Mutating a minibinder against an acyltransferase

The target is acyl-ACP--UDP-N-acetylglucosamine O-acyltransferase from Lachnospiraceae.

Target sequence: MKKYELIREISNMCRGEMESNITEIETDNLDVYMKEHISKAASCEKTVLDNGCVTYDVITNGLKEKYTFSEI

Starting binder sequence: SNFLLPYMRLIIHSVQKKGKSEEAQRAVERMRELRENMGGPEEAEEFQQILERFAQTDPQLKEYLRFFKRAVKRQEAAEAAAN

A model of the two together, with the target as the first chain:
Amino acid sequence: MKKYELIREISNMCRGEMESNITEIETDNLDVYMKEHISKAASCEKTVLDNGCVTYDVITNGLKEKYTFSEI
Amino acid sequence: SNFLLPYMRLIIHSVQKKGKSEEAQRAVERMRELRENMGGPEEAEEFQQILERFAQTDPQLKEYLRFFKRAVKRQEAAEAAAN
């Protein structure tokens, strides 16, 4: 198990609103975590940043989400 | 490699969403400039000082300040380990 700070940024493209939060999570595998927490209908694009952070861009009907994981 | 950039993005958006005053608007502009020109501890310190002003009266921003300070410590440890 590794620990992460998770930054979620959620925008509703139809209403122009953005919600965000920071939480702590534990997981052995970020890809598994994402599959368990996003819609099966969502598209999901993973990016590993030079600083070691991992970002997932998630698009579901009218929602755009960005998940950024920083290992702690 | 800077761990602070995603935290700064979230914090800037939160301050912008919560404040419509000229003070909040000027703070957002400066915070964006600091993030865009992020080079080292001086920029992070100024960013933190700005955030501290808004965190005094906003529980969510106070929580973000705590996370930001933790990220600053991780950044410092990572830079020290690189030497």

Nothing here is measured: all structures and outcomes are computed predictions.

1. Engineered into the starting binder, L5E, P6L and F67Y are predicted to loosen binding. Binder position 5 makes no lasting contact before or after, and leucine at 6 rests on target T68 as proline does. Tyrosine at 67 keeps target E5 and I22 and also reaches E24. Its hydroxyl may be awkward to accommodate there, but the contacts do not explain the loss. The starting design remains the current lead.

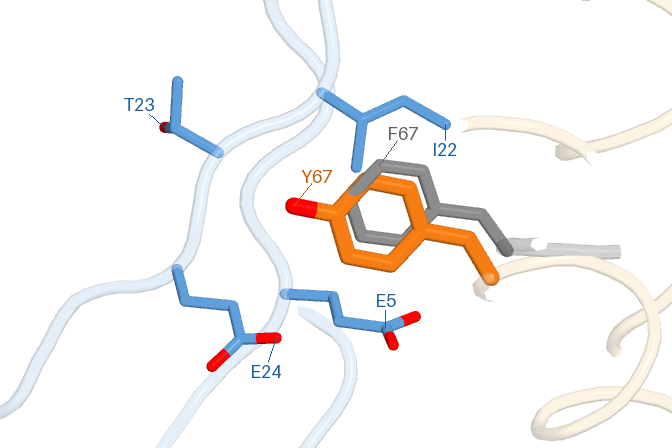
F67Y beside target E5, I22, T23 and E24, with the old side chain in gray, the new one in orange and target residues in blue. Dashes in these pictures mark polar contacts in a single prediction; the text counts only contacts that most of the models share.

2. N2Y, L10K and R74Y in the binder are expected to lower affinity sharply. The variant cannot be placed reliably on the target, so only the old contacts offer clues. In the current lead, L10 on helix 1 nestles among target I7, S20, N21 and I22, while R74 on helix 4 forms a salt bridge with target E5. Burying a lysine and removing that charge pair could each be costly.

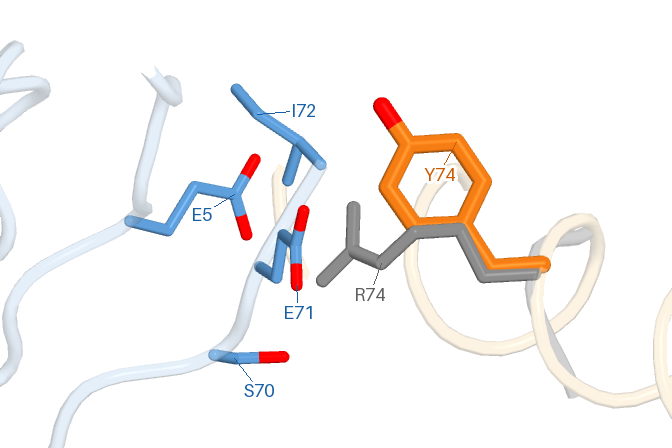
R74Y overlaid on the current lead's pose, with target E5, S70, E71 and I72.

3. If F3Y, E63F and R74K are introduced, the target is predicted to find this binder a much looser partner. Binder Y3 gains a hydrogen bond to the backbone of target N51 but loses C53, and binder F63 leans on target I22. Lysine at 74 hydrogen-bonds to target S70 and the E71 backbone, giving up arginine's E5 salt bridge and I72 contact. Keeping the charge evidently need not keep the interaction, though any of these mutations may contribute to the loss.

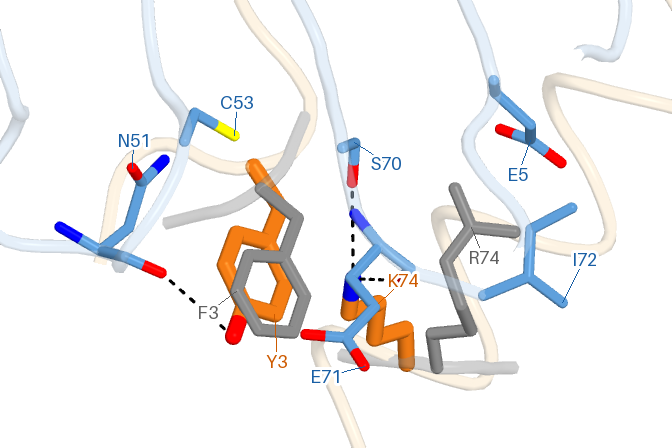
R74K and F3Y with target E5, N51, C53, S70, E71 and I72.

4. By prediction, S1A, Y64N and R70V probably impair recognition severely, and no dependable bound arrangement emerges. In the current lead, Y64 covers target I22 and hydrogen-bonds to the S20 backbone, while R70 pairs with target E5 and E24. Asparagine likely lacks the reach for the first job, and valine has no charge for the second.

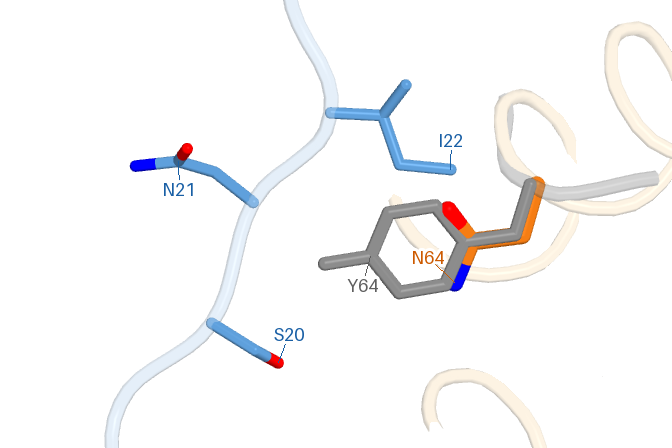
Y64N overlaid on the current lead's pose, with target S20, N21 and I22.

5. Built into the current lead, L10I, H13K and F67L greatly loosen computed binding, leaving the binder's placement uncertain. Originally, binder L10 and F67 both touch target I22, and binder H13 lies against target M18. Isoleucine and leucine keep positions 10 and 67 nonpolar, so either their altered shapes or the new lysine could be responsible.

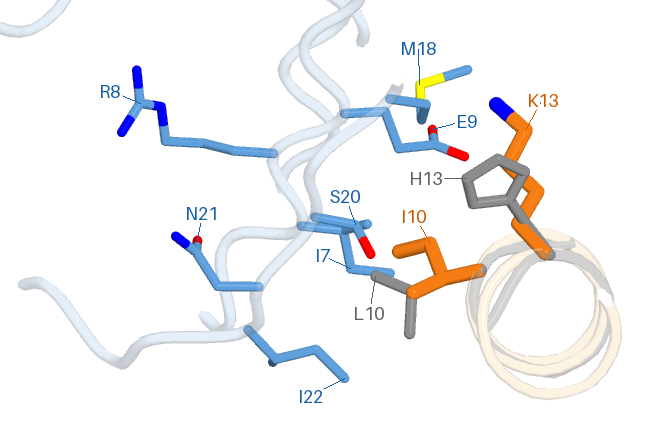
L10I and H13K overlaid on the current lead's pose, with target residues including I7, M18, S20 and I22.

6. F3Y, P6F and H13F are expected to reduce affinity substantially. No convincing complex is predicted. The binder's compact P6 sits against target T68, where a phenyl ring might crowd the start of helix 1, but this variant cannot separate that effect from the other changes.

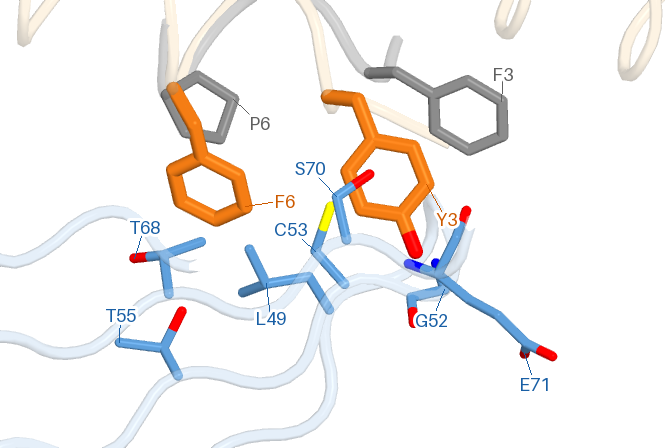
F3Y and P6F overlaid on the current lead's pose, with target residues including C53, T55, T68 and S70.

7. With R9N, L10P and K73E, the binder is predicted to be an essentially unchanged partner. Position 9 loses its salt bridge to target E9, proline at 10 retains only target S20 and I22, and position 73 stays out of contact. The tolerance is surprising, since proline usually disturbs a helix. New contacts may compensate: binder Y64 bonds to the backbone of target I22, and binder F67 reaches target T23. These mutations are not kept.

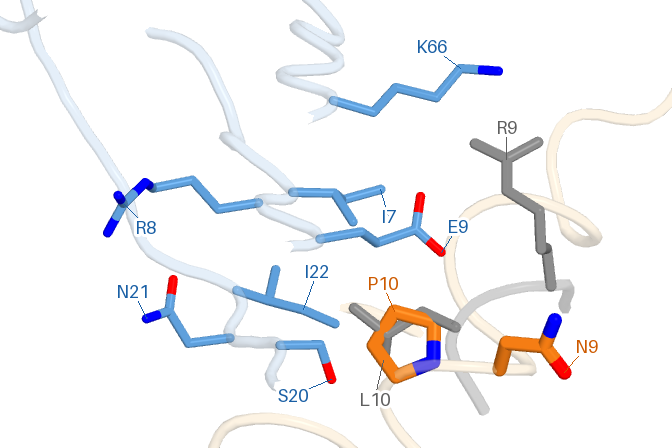
L10P and R9N with target residues including I7, E9, S20, N21 and I22.

8. As modelled, F67V alone probably does great harm to recognition. The binder's phenylalanine spans target E5 and I22, whereas valine reaches only I22. This single mutation shows that being nonpolar is not enough at 67, and suggests that the broad ring is needed to cover the target's strand surface.

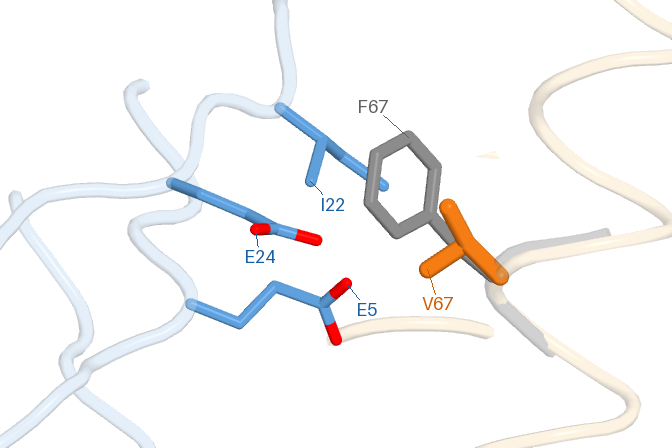
F67V with target E5, I22 and E24.

9. Added to the current lead, G19F is predicted to preserve binding. Position 19 lies in a binder loop, and neither residue makes lasting contact with the target, so the ring presumably has nothing to contribute. Glycine stays.

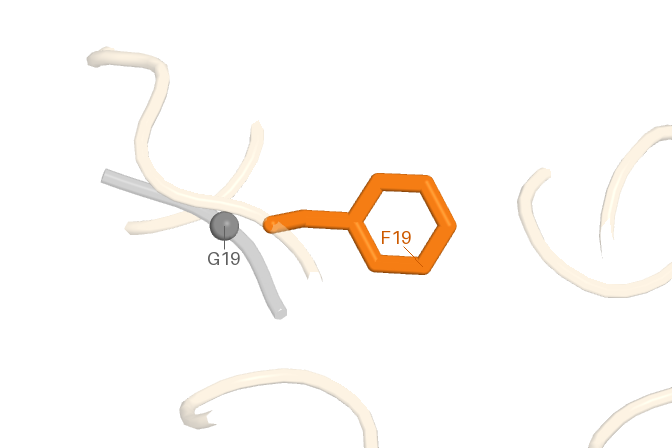
G19F, with no target residue near enough to draw.

10. N2G, R70E and R74V are expected to lower affinity steeply, and the variant has no trustworthy position on the target. In the current lead, R70 and R74 both form salt bridges with target E5, and R70 also engages target E24. Reversing one charge and deleting the other plausibly turns attraction to this acidic patch into repulsion.

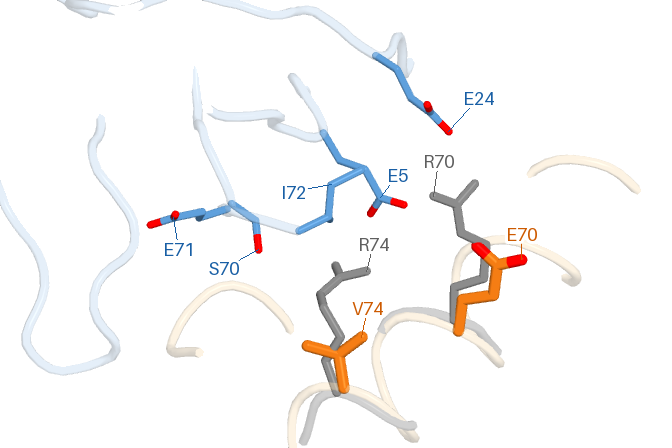
R74V and R70E overlaid on the current lead's pose, with target E5, E24, S70, E71 and I72.

11. If L10V, S14Q and T57R are engineered in, the target is predicted to find the binder a much tighter partner. Valine at 10 keeps leucine's contacts with target I7, S20, N21 and I22 and adds E9. Where serine at 14 makes no lasting contact, the longer glutamine hydrogen-bonds to the backbone and side chain of target S20. Position 57, on helix 3, stays out of contact. Binder P6, R9 and H13 also gain packing against target I7, E9 and E19, respectively. A smaller residue at 10 and a polar anchor at 14 may together seat helix 1 more snugly, although neither is tested alone. This variant becomes the current lead, with all its mutations carried forward.

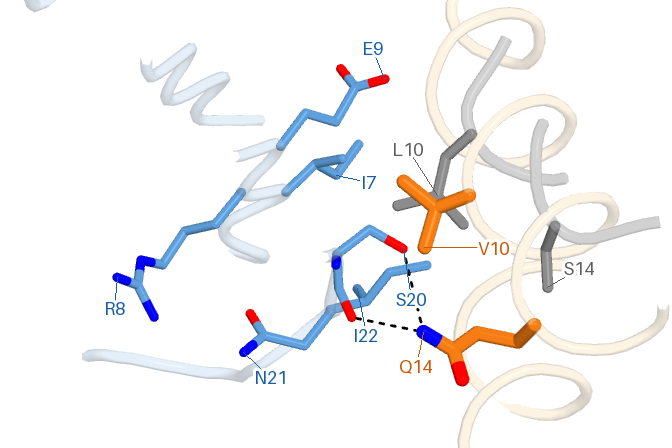
L10V and S14Q with target I7, R8, E9, S20, N21 and I22.

12. Modelled in this new background, G19F probably leaves recognition intact. The binder's loop position again makes no persistent contact with either residue in place, and the mutation is set aside.

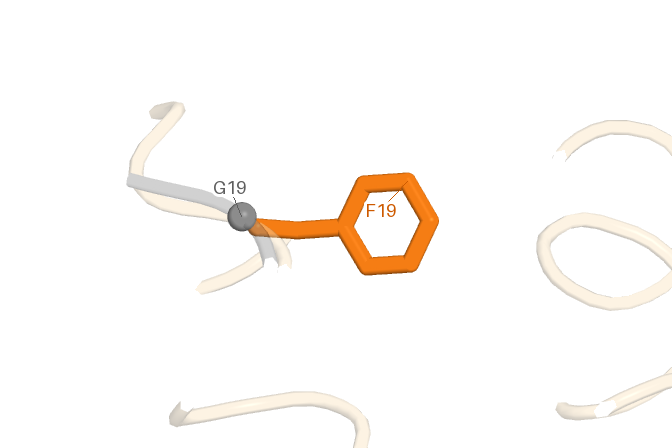
G19F, with no target residue in drawing range.

13. Engineered into the current lead, H13F is predicted to loosen binding. Here the histidine lies against target M18 and E19 and hydrogen-bonds to S20 and the M18 backbone. Phenylalanine touches the same residues but cannot make those bonds, and binder Q14 also loses its bond to the side chain of target S20. The site appears to reward a ring with polar atoms.

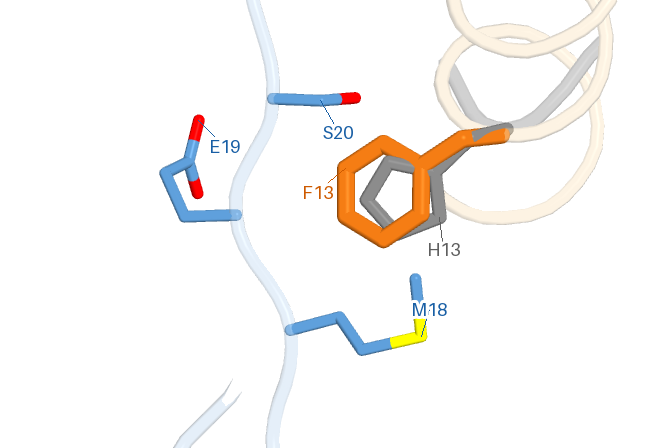
H13F with target M18, E19 and S20.

14. R35Y in the binder is expected to leave affinity about the same. Neither arginine nor tyrosine at this helix 2 position engages the target, which likely explains why losing a charge matters so little. The current lead is unchanged.

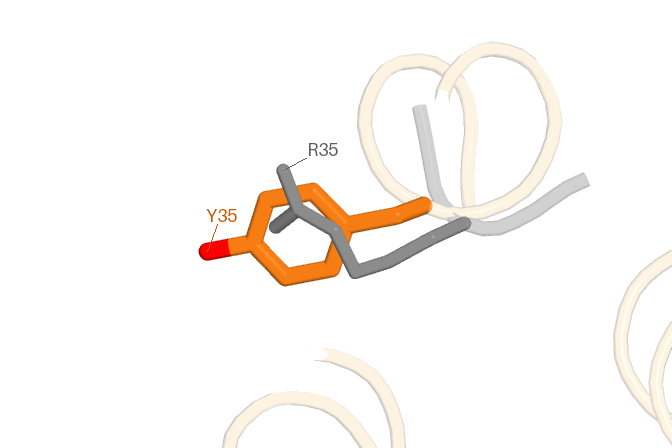
R35Y, with no target residue close enough to show.

15. Given N2I, R9L and F67E, the binder is predicted to be a far looser partner, with no reliable docking. In the current lead, N2 only grazes target N51, but R9 pairs with target E9 and F67 lies across target E5, I22, T23 and E24. Leucine cannot form the salt bridge, and glutamate at 67 would put a negative charge between acidic residues, a likely source of repulsion.

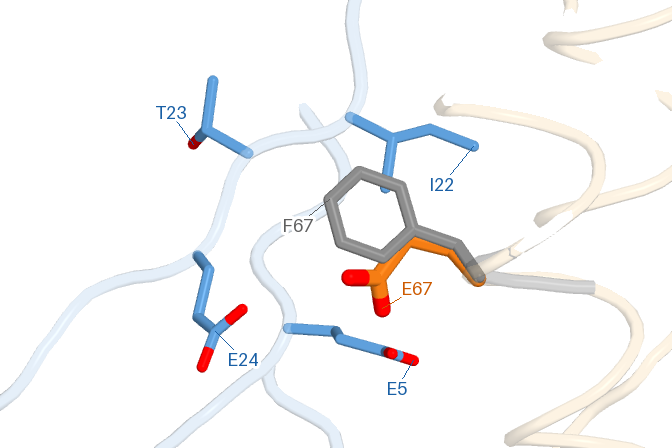
F67E overlaid on the current lead's pose, with target E5, I22, T23 and E24.

16. According to the prediction, N2M, F67P and R70M probably damage recognition badly. The bound geometry is unresolved, but the old contacts suggest reasons. Proline removes the binder's ring from target I22 and may distort helix 4, while neutral methionine cannot replace arginine's salt bridges to target E5 and E24.

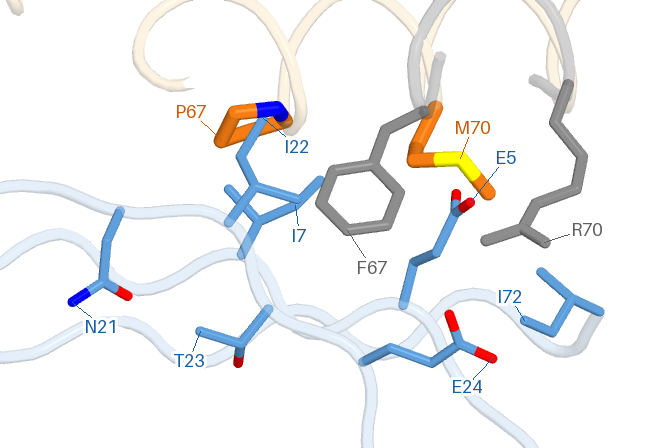
F67P and R70M overlaid on the current lead's pose, with target residues including E5, I22, E24 and I72.

17. Introduced into the current lead, S1Q, Y64W and F67L greatly weaken computed binding, and the variant's placement is again doubtful. Binder Y64 normally contacts target N21 and I22 and hydrogen-bonds to the I22 backbone, a fit that bulkier tryptophan may not reproduce. F67L also removes the aromatic ring, as in variant 5, though neither variant isolates its effect.

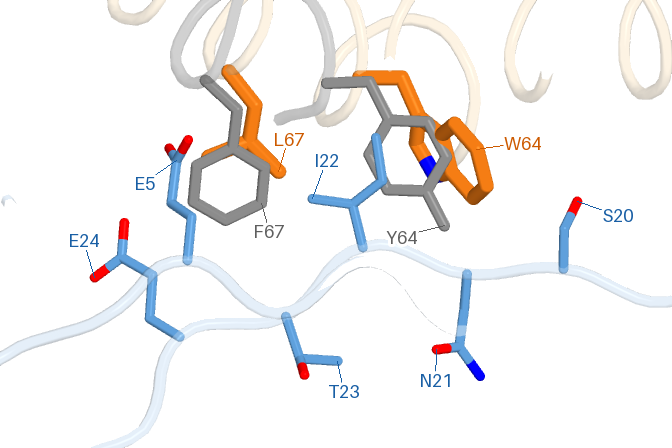
Y64W and F67L with target E5, S20, N21, I22, T23 and E24.

18. Y7I in the binder is expected to lower affinity sharply. This helix 1 tyrosine rests against target E5, I7 and I22 and hydrogen-bonds to E5, whereas isoleucine keeps only I22. The effect spreads: binder P6 and V10 lose touch with target I7, and binder R74 loses a hydrogen bond to target S70. The tyrosine therefore seems to help position the surrounding interface.

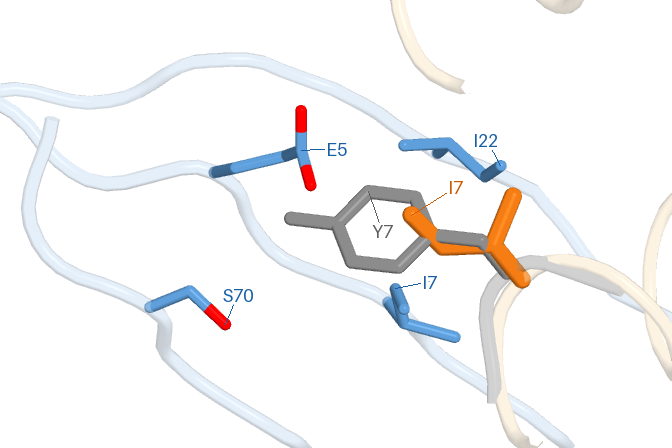
Binder Y7I with target E5, I7, I22 and S70.

19. If F3R is engineered into the binder, the target is predicted to find it a tighter partner. In the binder's N-terminal loop, phenylalanine's packing against target N51 and C53 gives way to a hydrogen bond from arginine to the N51 backbone. Further hydrogen bonds join the binder's S1 backbone to target N51, binder Y7 to target S70, and binder R74 to the backbone of target E71. A flexible hydrogen-bond donor may suit this target loop and let nearby contacts settle. The mutation is kept.

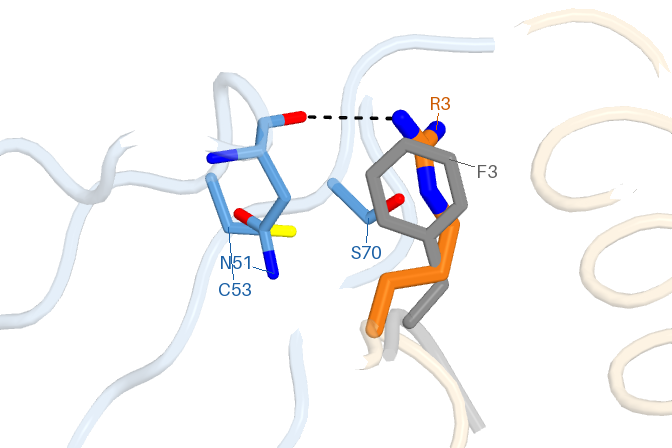
F3R with target N51, C53 and S70.

The best design overall carries F3R, L10V, S14Q and T57R. Its interface is modelled with confidence, and it is predicted to bind far better than the starting design.

Final binder sequence: SNRLLPYMRVIIHQVQKKGKSEEAQRAVERMRELRENMGGPEEAEEFQQILERFAQRDPQLKEYLRFFKRAVKRQEAAEAAAN

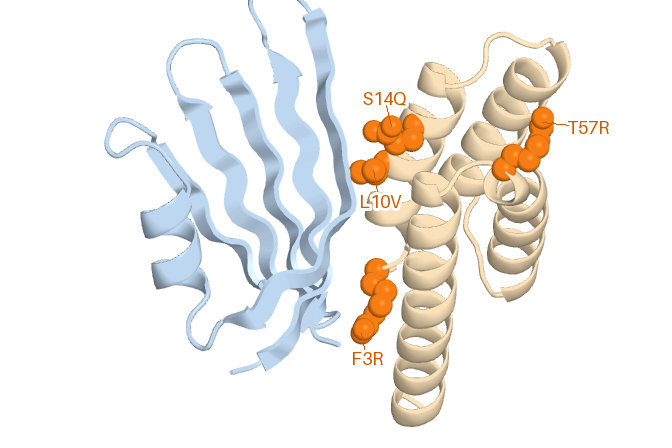
The final complex, with the target in pale blue, the binder in pale orange and the side chains that differ from the start as orange spheres.

The predictions favor a binder whose helices 1 and 4 cover the target's strands around I7 and I22. Binder Y7 and F67 have the clearest support, since swapping either ring for a smaller branched side chain is very costly. Beside them, the best design uses Y64 for packing and a backbone hydrogen bond, and a compact valine at 10.

Around that core, the predictions favor matched polar groups: histidine at 13 and probably glutamine at 14 for target S20, arginine at 3 for the backbone of target N51, and arginines at 70 and 74 for the acidic patch of target E5 and E24. The evidence for 70 and 74 comes only from combined mutations. Binder R9 pairs with target E9 but appears more dispensable, and the changes tried at binder positions 19 and 35 bring nothing. The changes to avoid are shrinking the rings at 7 and 67, removing hydrogen-bonding ability at 13 and, more tentatively, putting a charge at 10, replacing Y64 or facing the acidic patch with negative residues.